# Antibody Fv variants against a CHAD domain-containing protein

The target was a CHAD domain-containing protein, or possibly a single domain of it. The site lay on its helices, where hydrophobic side chains sat among acidic residues and numerous arginines.

Target sequence: MSHRLISDLQTRVDRWFDTMMADEARLRSYQRDLLAMRRLSPRPRCTVSFTLRQCVAARKMARHARQALTSCRNNIKALSGTHHQ

Starting Fv sequence: VH: EVQLVQSGAEVKKPGESLKISCKGSGYIFDEYGDGWVRQMPGKGLEWMGIILPWLGYTRYSPSFQGQVTISADKSISTAYLQWSSLKASDTAMYYCARQDLGGENTSKFQYWGQGTLVTVSS VL: QSVLTQPPSVSGAPGQRVTISCTGSSSFDDYGFLAHWYQQLPGTAPKLLIYGDDDRPSGVPDRFSGSKSGTSASLAITGLQSEDEADYYCQSYDISLRGFVFGGGTKLTVL

A model of the two together, with the target as the first chain:
């Protein structure tokens, strides 16, 4: 039971790690788009606003993934310490 | 200042075990990944795997899964790379590096150890 | 075979501009491509040169610059100097391989 639960938590940690890496790449792409738009005349206000929201969303997702990794690790520690005594 | 100091060069025979170390200082060890990179003589860089010390989580490159063990001792800010049975083809330079992960930190190898030369020959 | 393709070598005369390409496989099309660059001087550990496609860490001269278009990244070196003779590696994360990957490396020769 506990070994299977620990294995399931490890799989979730793997998924959150991949999500964190994907969101990092997306954030850089949106940041680059914002820098490019700053040079345009007239400035595309609607597109800038949308891209800013995507940056915020990507940043929040990356923080969420890091927090989920930490939460899963704490659960694994609790299960492993109790189970292996 | 951030430093990664690796254990000294090793000369081994095939079939022997080996554990090399990477001690981090100047940063909070539990906030960053410790990655291992192999460079065979005259060849390029190959990522072997990473440990997230605060999680005890390891991820291995498919090429190295089952070939090595990555571990850490958080109490002394040290990561390890370990073989149970060395092969002549394990002769290489091994680097540890601090990997900055997630969010605005990017997935880069920010700081590198000096390398540990491992020579496996009979 | 590397999923990040670099030319094996490039060369240039002092003062010239050189570029080193890094092309990601199609696995990067769906998840985005983020490139980092490392310089390895002979007999030394690699050093972070460019990260996040185009950012320079403190202490890296501005004659080194990075750019990216789609799944192709480029490192540019202007005002080429003899001390730039080194191996250069790009690096990214490949979700399909679930791991970090380095390009095969490019040897820069200063003529």
């Amino acid at each position: 039971m506990s070994h299977r639960l620990i294995s399931d938590l490890q799989t979730r940690v793997d998924r959150w790690f991949d999500t964190m890496m994907a969101d990092e790449a997306r954030l850089r792409s949106y940041q680059r788009d914002l820098l490019a738009m700053r040079r345009l005349s007239p400035r595309p206000r609607c597109t800038v606003s949308f891209t800013l929201r995507q940056c915020v969303a990507a940043r929040k997702m990356a923080r969420h993934a890091r927090q989920a990794l930490t939460s899963c690790r704490n659960n694994i520690k609790a299960l492993s310490g109790t189970h292996h005594q | 200042e951030v430093q990664l100091v690796q254990s000294g060069a090793e000369v081994k025979k095939p079939g022997e075990s080996l554990k090399i170390s990477c001690k981090g200082s100047g940063y909070i060890f539990d906030e960053y990944g410790d990655g291992w990179v192999r460079q065979m003589p005259g060849k390029g860089l190959e990522w072997m795997g990473i440990i997230l010390p605060w999680l005890g989580y390891t991820r291995y490159s498919p090429s190295f899964q089952g070939q090595v063990t990555i571990s850490a001792d958080k109490s002394i800010s040290t990561a390890y790379l370990q073989w149970s049975s060395l092969k002549a083809s394990d002769t290489a330079m091994y680097y540890c590096a601090r990997q900055d992960l997630g969010g605005e930190n990017t997935s880069k190898f920010q700081y590198w150890g000096q390398g540990t030369l491992v020579t496996v020959s009979s | 075979q590397s999923v990040l393709t670099q030319p094996p070598s490039v060369s240039g005369a002092p003062g010239q501009r050189v570029t080193i390409s890094c092309t990601g496989s199609s696995s990067f099309d769906d998840y985005g491509f983020l490139a980092h660059w490392y310089q390895q001087l002979p007999g030394t550990a690699p050093k972070l040169l460019i990260y996040g496609d185009d950012d320079r860490p403190s202490g890296v001269p501005d004659r080194f610059s990075g750019s990216k278009s789609g799944t192709s990244a480029s490192l540019a070196i202007t005002g080429l100097q003899s001390e730039d003779e080194a191996d250069y590696y790009c690096q990214s994360y490949d979700i399909s391989l679930r791991g970090f990957v380095f390009g095969g490396g490019t040897k820069l020769t200063v003529l």

HC and LC mark residues of the antibody's heavy and light chains, and residues of the other protein are labelled as the target's. Numbering is sequential along each chain and follows no antibody scheme. All structures and effects on binding described here came from computation, and none was measured. Each variant was compared with its parent, the best design up to that point, and its substitutions were carried forward only if it became the new parent.

Variant 1. Lysine in place of LC Arg98, in CDR-L3, scored level with the parent, which was the starting design. The substitution kept the positive charge. Neither design could be placed reliably on the target, so there were no contacts to compare.

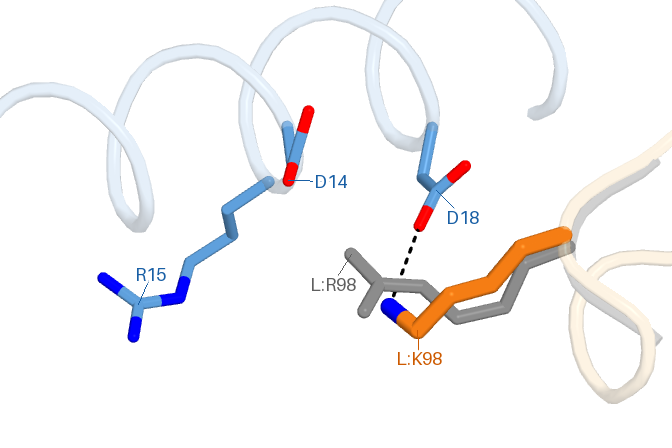
Lysine in place of LC Arg98, with the old side chain in gray, the new one in orange, and target Asp14, Arg15 and Asp18 in blue. Only one of the repeated predictions is pictured each time, with dashes for its possible hydrogen bonds; the description keeps to bonds found in a majority of the models.

Variant 2. With glycine in place of LC Asp55, in CDR-L2, the score was essentially unchanged. The glycine only grazed target Arg28. Because the parent's placement was uncertain, the contribution of the lost carboxylate could not be judged.

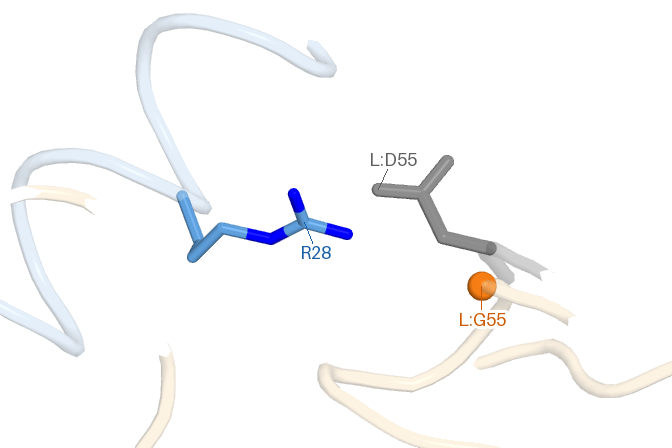
Glycine in place of LC Asp55, with target Arg28.

Variant 3. Threonine in place of HC Arg59 (CDR-H2) and tyrosine in place of LC Asp53 (CDR-L2) together scored about the same as the parent. Both exchanged a charged side chain for a neutral one. The Fv still had no well-defined position on the target.

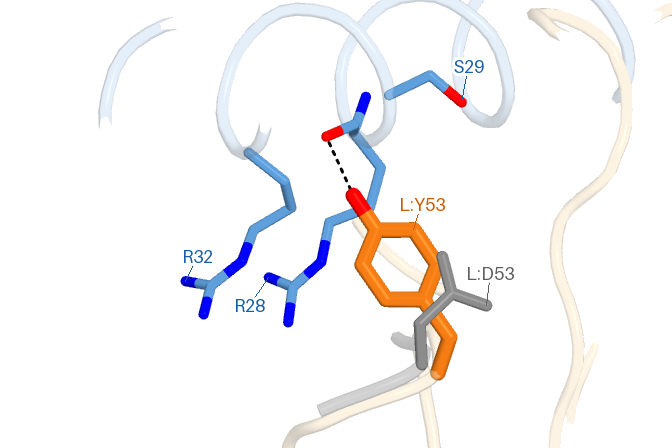
Tyrosine in place of LC Asp53, with target Arg28, Ser29 and Arg32.

Variant 4. Lysine in place of HC Arg59, combined with glutamate in place of LC Asp53, scored on a par with the parent. HC Lys59 lay against target Phe17 and formed a salt bridge with target Asp18, while LC Glu53 paired with target Arg32. These charges suited their partners, but the original residues carried the same charges, which may be why nothing was gained.

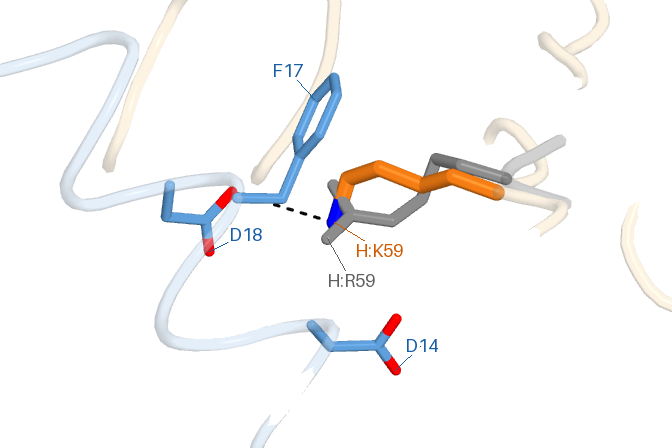
Lysine in place of HC Arg59, with target Asp14, Phe17 and Asp18.

Variant 5. Tyrosine in place of HC Leu55 (CDR-H2) and glutamate in place of LC Tyr93 (CDR-L3) scored below the parent. The first enlarged a hydrophobic side chain, and the second replaced an aromatic ring with an acid. Neither model offered dependable contacts to explain the drop or assign it to one substitution.

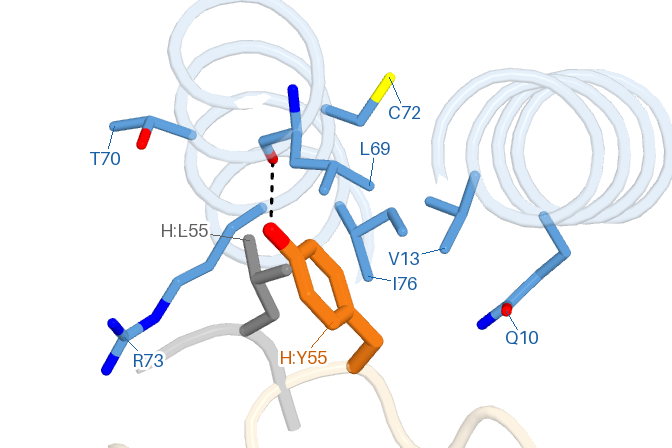
Tyrosine in place of HC Leu55, with target Val13, Leu69, Arg73 and Ile76.

Variant 6. Leucine in place of HC Gly56, in CDR-H2, scored above the parent, and this variant became the new parent. The Fv now took a defined position, with the leucine side chain against target Ile76 and its backbone hydrogen-bonded to target Gln10. Glycine has no side chain to offer an isoleucine, so the added hydrophobic contact probably helped seat the loop.

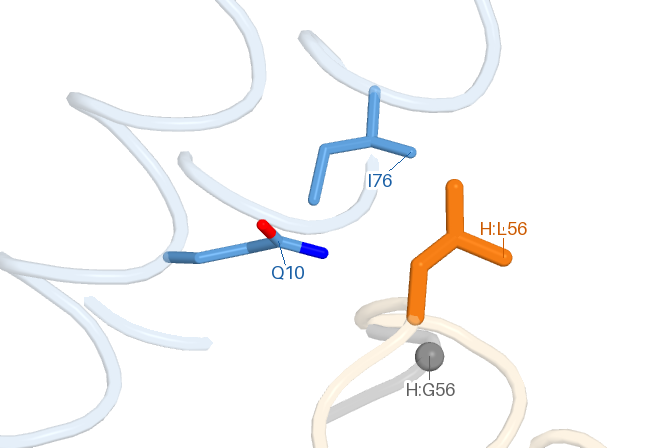
Leucine in place of HC Gly56, with target Gln10 and Ile76 and the previous binder superimposed on the new pose.

Variant 7. With leucine in place of LC Tyr93, the design scored below the parent. The tyrosine had rested against target Met21 and hydrogen-bonded to target Asp18, whereas the variant could not be placed with confidence. Leucine is hydrophobic but has neither the ring nor the hydroxyl, suggesting that hydrophobicity alone was not enough here.

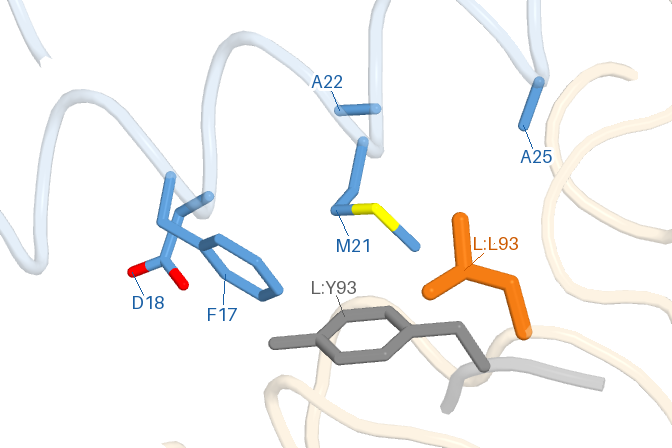
Leucine in place of LC Tyr93, with target Phe17, Asp18 and Met21.

Variant 8. Lysine in place of LC Arg98, this time in the parent carrying HC Leu56, made no appreciable difference to the score. Arginine and lysine each formed salt bridges with target Asp14 and Asp18. A positive charge on a long, flexible side chain appeared sufficient for this acidic patch.

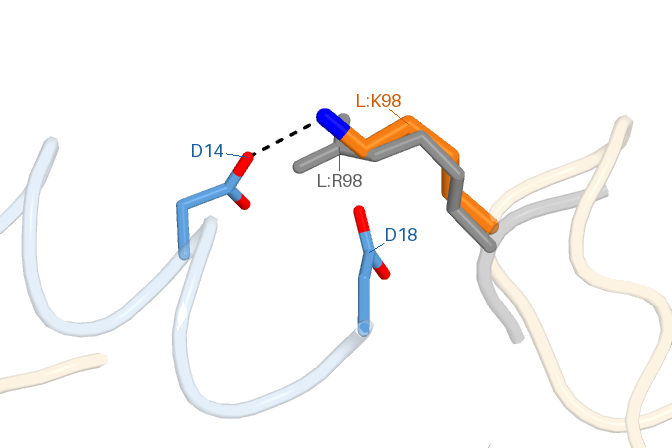
Lysine in place of LC Arg98, with target Asp14 and Asp18.

Variant 9. Aspartate in place of HC Glu31 (CDR-H1) and phenylalanine in place of LC Leu34 (CDR-L1) scored above the parent, and both were kept. The glutamate had lacked a consistent partner, but the shorter aspartate formed a salt bridge with target Arg73. The leucine had lain against target Glu24, Ala25 and Arg28, whereas the phenylalanine only brushed that alanine. Elsewhere, LC Asp29 and Tyr31 engaged target Arg26, and HC Glu104 lost its pairing with target Arg59. The new polar contacts may explain the gain, but neither substitution was tested alone.

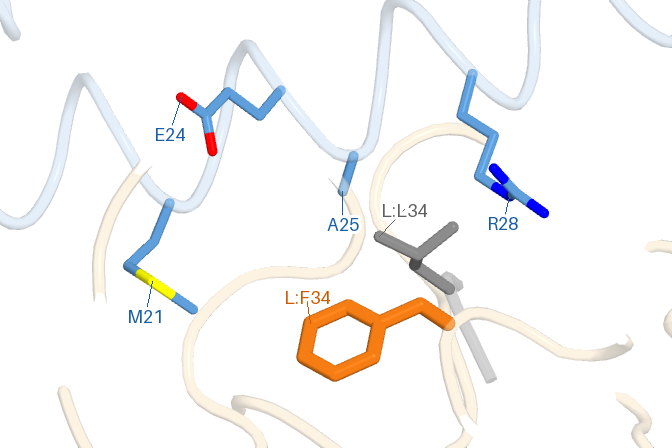
Phenylalanine in place of LC Leu34, with target Met21, Glu24, Ala25 and Arg28.

Variant 10. Isoleucine in place of HC Leu101 (CDR-H3), together with leucine in place of LC Tyr93, scored far below the parent. Both original residues had contacted target Phe17, and the tyrosine had also engaged target Met21 and Asp18. The variant had no reliable pose. Variant 7 suggested that losing the tyrosine was part of the cost, while the share due to the β-branched isoleucine remained unknown.

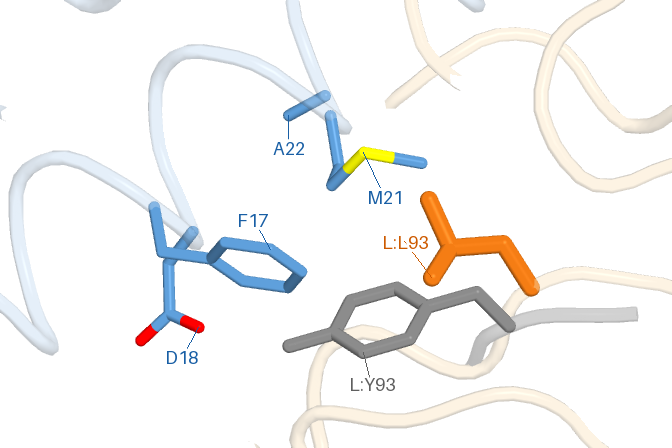
Leucine in place of LC Tyr93, with target Phe17, Asp18, Met21 and Ala22.

Variant 11. Tryptophan in place of LC Arg98 put the score far below the parent's. The arginine had bridged target Asp14 and Asp18, and with tryptophan the model no longer settled on a position. Since lysine had been tolerated, the likely cause was the loss of positive charge, perhaps compounded by the bulk of the indole ring.

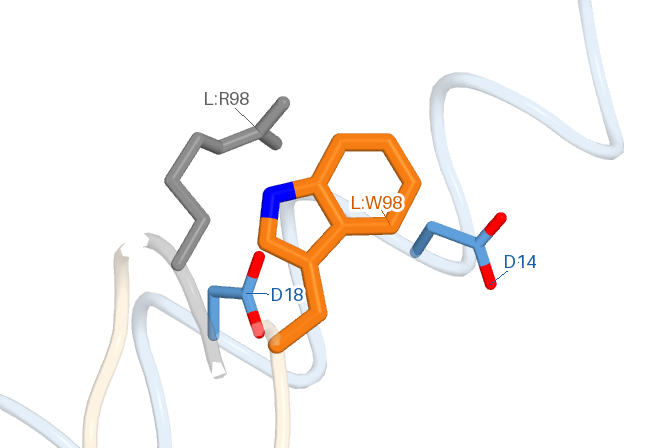
Tryptophan in place of LC Arg98, with target Asp14 and Asp18.

Variant 12. With leucine in place of HC Gln99, in CDR-H3, the design scored above the parent and replaced it. Neither residue touched the target consistently in these models, but the surrounding contacts shifted. HC Leu101 moved from target Phe17 to target Arg66, the HC Gly102 backbone gained a hydrogen bond to target Glu24, and HC Trp54 gained one to the backbone of target Leu69. The benefit was probably indirect, arising from how the base of CDR-H3 positioned the loop.

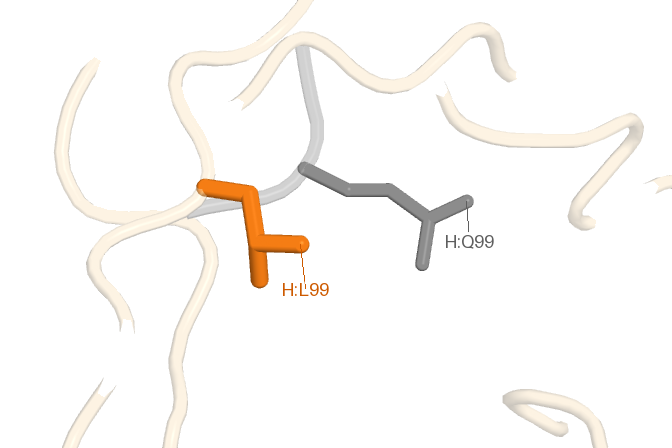
Leucine in place of HC Gln99, with no target residue near enough to be shown.

Variant 13. Threonine in place of HC Leu55 and lysine in place of HC Gly102 (CDR-H3) scored below the parent. Threonine kept the backbone hydrogen bond to target Gln10 but lost the leucine's packing against target Val13, Cys72 and Ile76. The lysine scarcely reached target Arg66, and hydrogen bonds from HC Gly102, Gly103 and Ser107 to target Glu24 disappeared. Both the smaller, polar residue on a hydrophobic surface and the disturbed CDR-H3 could have contributed.

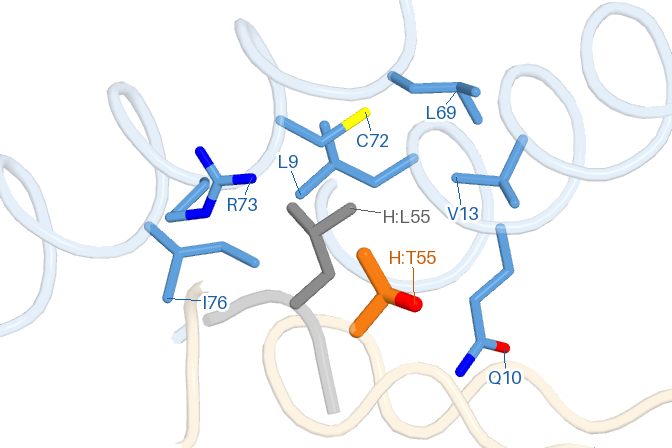
Threonine in place of HC Leu55, with target Gln10, Val13, Cys72 and Ile76.

Variant 14. Lysine in place of HC Gly102, paired with tyrosine in place of LC Asp53, scored level with the parent. The tyrosine lay against target Arg28, replacing the aspartate's salt bridge to target Arg32. CDR-H3 again lost backbone hydrogen bonds to target Glu24, while HC Asp30 gained a salt bridge with target Arg73 and HC Leu52 met target Phe17. This made the threonine the likelier cause of the drop in variant 13, although gains and losses here may have cancelled.

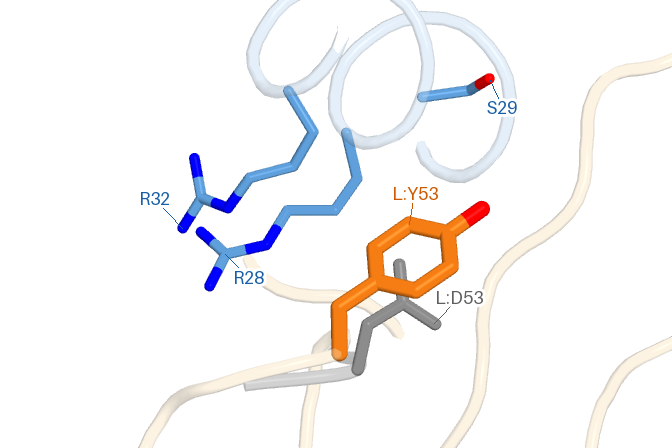
Tyrosine in place of LC Asp53, with target Arg28, Ser29 and Arg32.

Variant 15. Phenylalanine in place of HC Leu101 and histidine in place of HC Thr106, both in CDR-H3, scored below the parent. Phenylalanine kept the leucine's contacts with target Met20 and Arg66 and added target Phe17 and Leu69. The threonine had only skimmed target Glu24, whereas histidine pressed against target Ala25 and Arg28. Meanwhile, LC Gly52 lost its backbone hydrogen bond to that arginine. Broader contact did not help, possibly because the larger rings displaced a useful polar interaction.

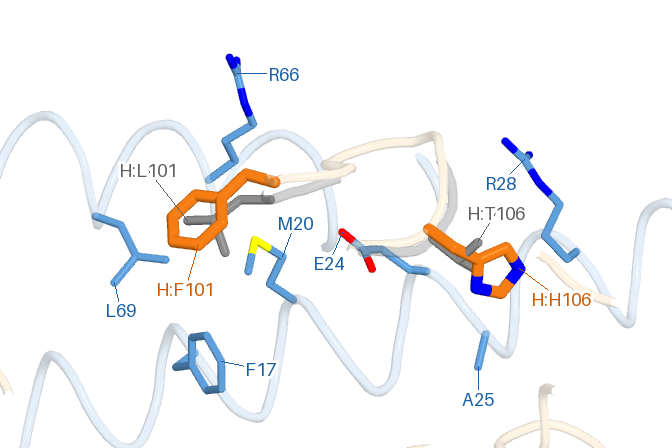
Phenylalanine in place of HC Leu101 and histidine in place of HC Thr106, with target Phe17, Met20, Ala25, Arg28 and Arg66.

Variant 16. Isoleucine in place of HC Tyr57 (CDR-H2) and leucine in place of LC Phe34 scored above the parent, and both were carried forward. Isoleucine gave up the tyrosine's contact and hydrogen bond with target Asp14, stayed against target Val13 and reached target Phe17, a nonpolar setting suited to an aliphatic side chain. LC Leu34, the starting residue, regained target Glu24, Ala25 and Arg28 in exchange for the phenylalanine's contact with target Met21. HC Asp30 and Trp54 also engaged target Lys77. The gain could not be apportioned between the substitutions.

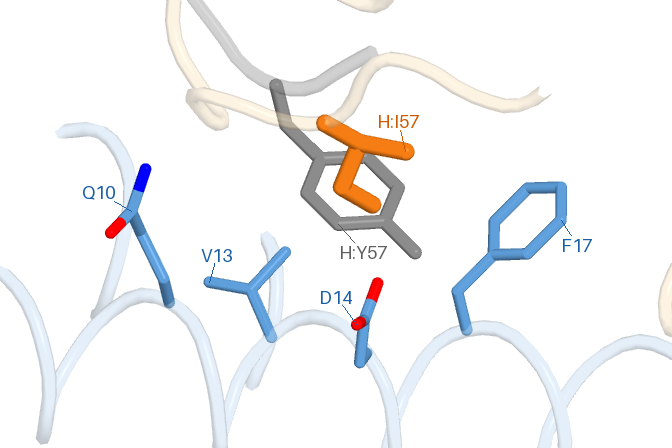
Isoleucine in place of HC Tyr57, with target Gln10, Val13, Asp14 and Phe17.

Variant 17. Tyrosine in place of HC Gly103, in CDR-H3, scored far below the parent. The ring lay against target Arg66, but the glycine's backbone hydrogen bond to target Glu24 was lost, as was the contact of HC Leu101 with that arginine. In CDR-H2, HC Trp54 left target Lys77 and HC Leu56 lost its hydrogen bond to target Gln10. The loop probably needed glycine's small size or backbone freedom to fit here.

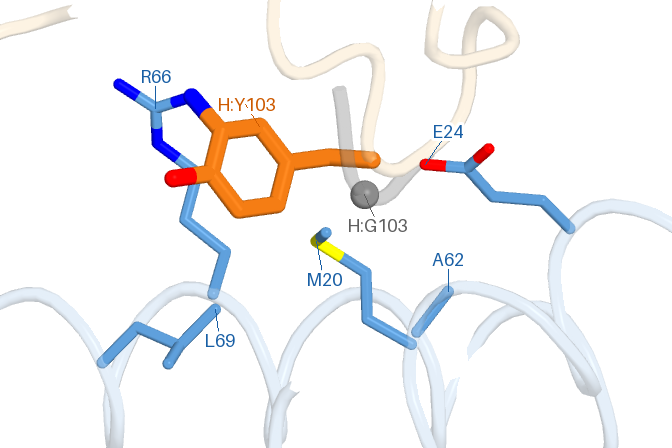
Tyrosine in place of HC Gly103, with target Met20, Glu24 and Arg66.

Variant 18. With valine in place of LC Gly52, in CDR-L2, the score fell far below the parent's. Side-chain packing against target Arg28 replaced the glycine's backbone hydrogen bond to it. LC Ile95 picked up target Ala22, but HC Trp54, Leu99 and Leu101 lost contact with target Lys77, Phe17 and Arg66, respectively. Such scattered losses suggested that a branched side chain at this close approach shifted the whole Fv.

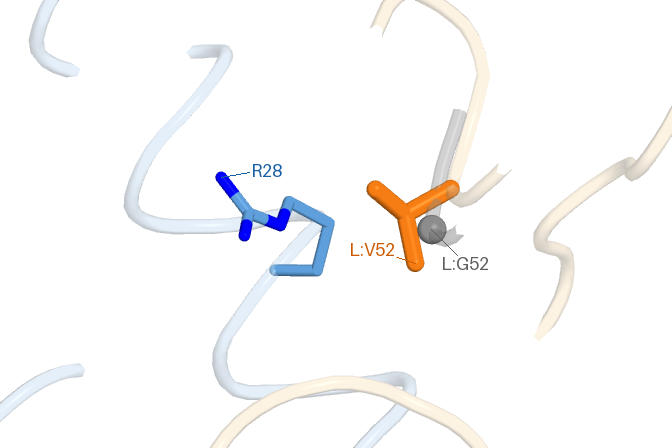
Valine in place of LC Gly52, with target Arg28.

The best design overall was variant 16, which scored far above the start and had a confidently predicted interface. It differed from the start by HC Asp31, Leu56, Ile57 and Leu99.

Final Fv sequence: VH: EVQLVQSGAEVKKPGESLKISCKGSGYIFDDYGDGWVRQMPGKGLEWMGIILPWLLITRYSPSFQGQVTISADKSISTAYLQWSSLKASDTAMYYCARLDLGGENTSKFQYWGQGTLVTVSS VL: QSVLTQPPSVSGAPGQRVTISCTGSSSFDDYGFLAHWYQQLPGTAPKLLIYGDDDRPSGVPDRFSGSKSGTSASLAITGLQSEDEADYYCQSYDISLRGFVFGGGTKLTVL

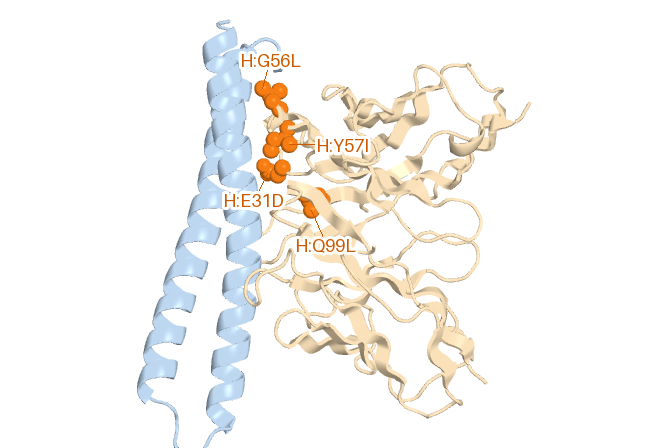
The whole final complex, with the target in pale blue, the binder in pale orange and the side chains that differ from the start as orange spheres.

Overall, the predictions favored aliphatic side chains over the target's hydrophobic surface. HC Leu55, Leu56 and Ile57 together covered target Val13, Phe17, Leu69 and Ile76. In the final model, HC Leu52, Leu99 and Leu101 also gathered around target Phe17, as did LC Tyr93 and Phe100. Leucine at HC 56 and at HC 99 each improved predicted binding as a single substitution. At LC 93, tyrosine was preferred, probably because it combined packing with a hydrogen bond to target Asp18.

Around this core, the models favored complementary charge. Target Asp14 and Asp18 were met by basic residues at HC 59 and LC 98, with arginine and lysine interchangeable at the latter. HC Asp31, Asp30 and Glu104 paired with target Arg73, Lys77 and Arg63, respectively, and LC Asp54 and Asp55 faced the patch formed by target Arg28 and Arg32. The individual value of these acids was not established.

The predictions also favored keeping glycine at HC 103 and LC 52, where the backbone bonded to target Glu24 and Arg28. They argued against adding bulk at either position, replacing LC Tyr93, or exchanging the charge at LC 98 for a large aromatic ring. On the weaker evidence of paired substitutions, they also disfavored replacing HC Leu55 or introducing rings at HC 101 and 106.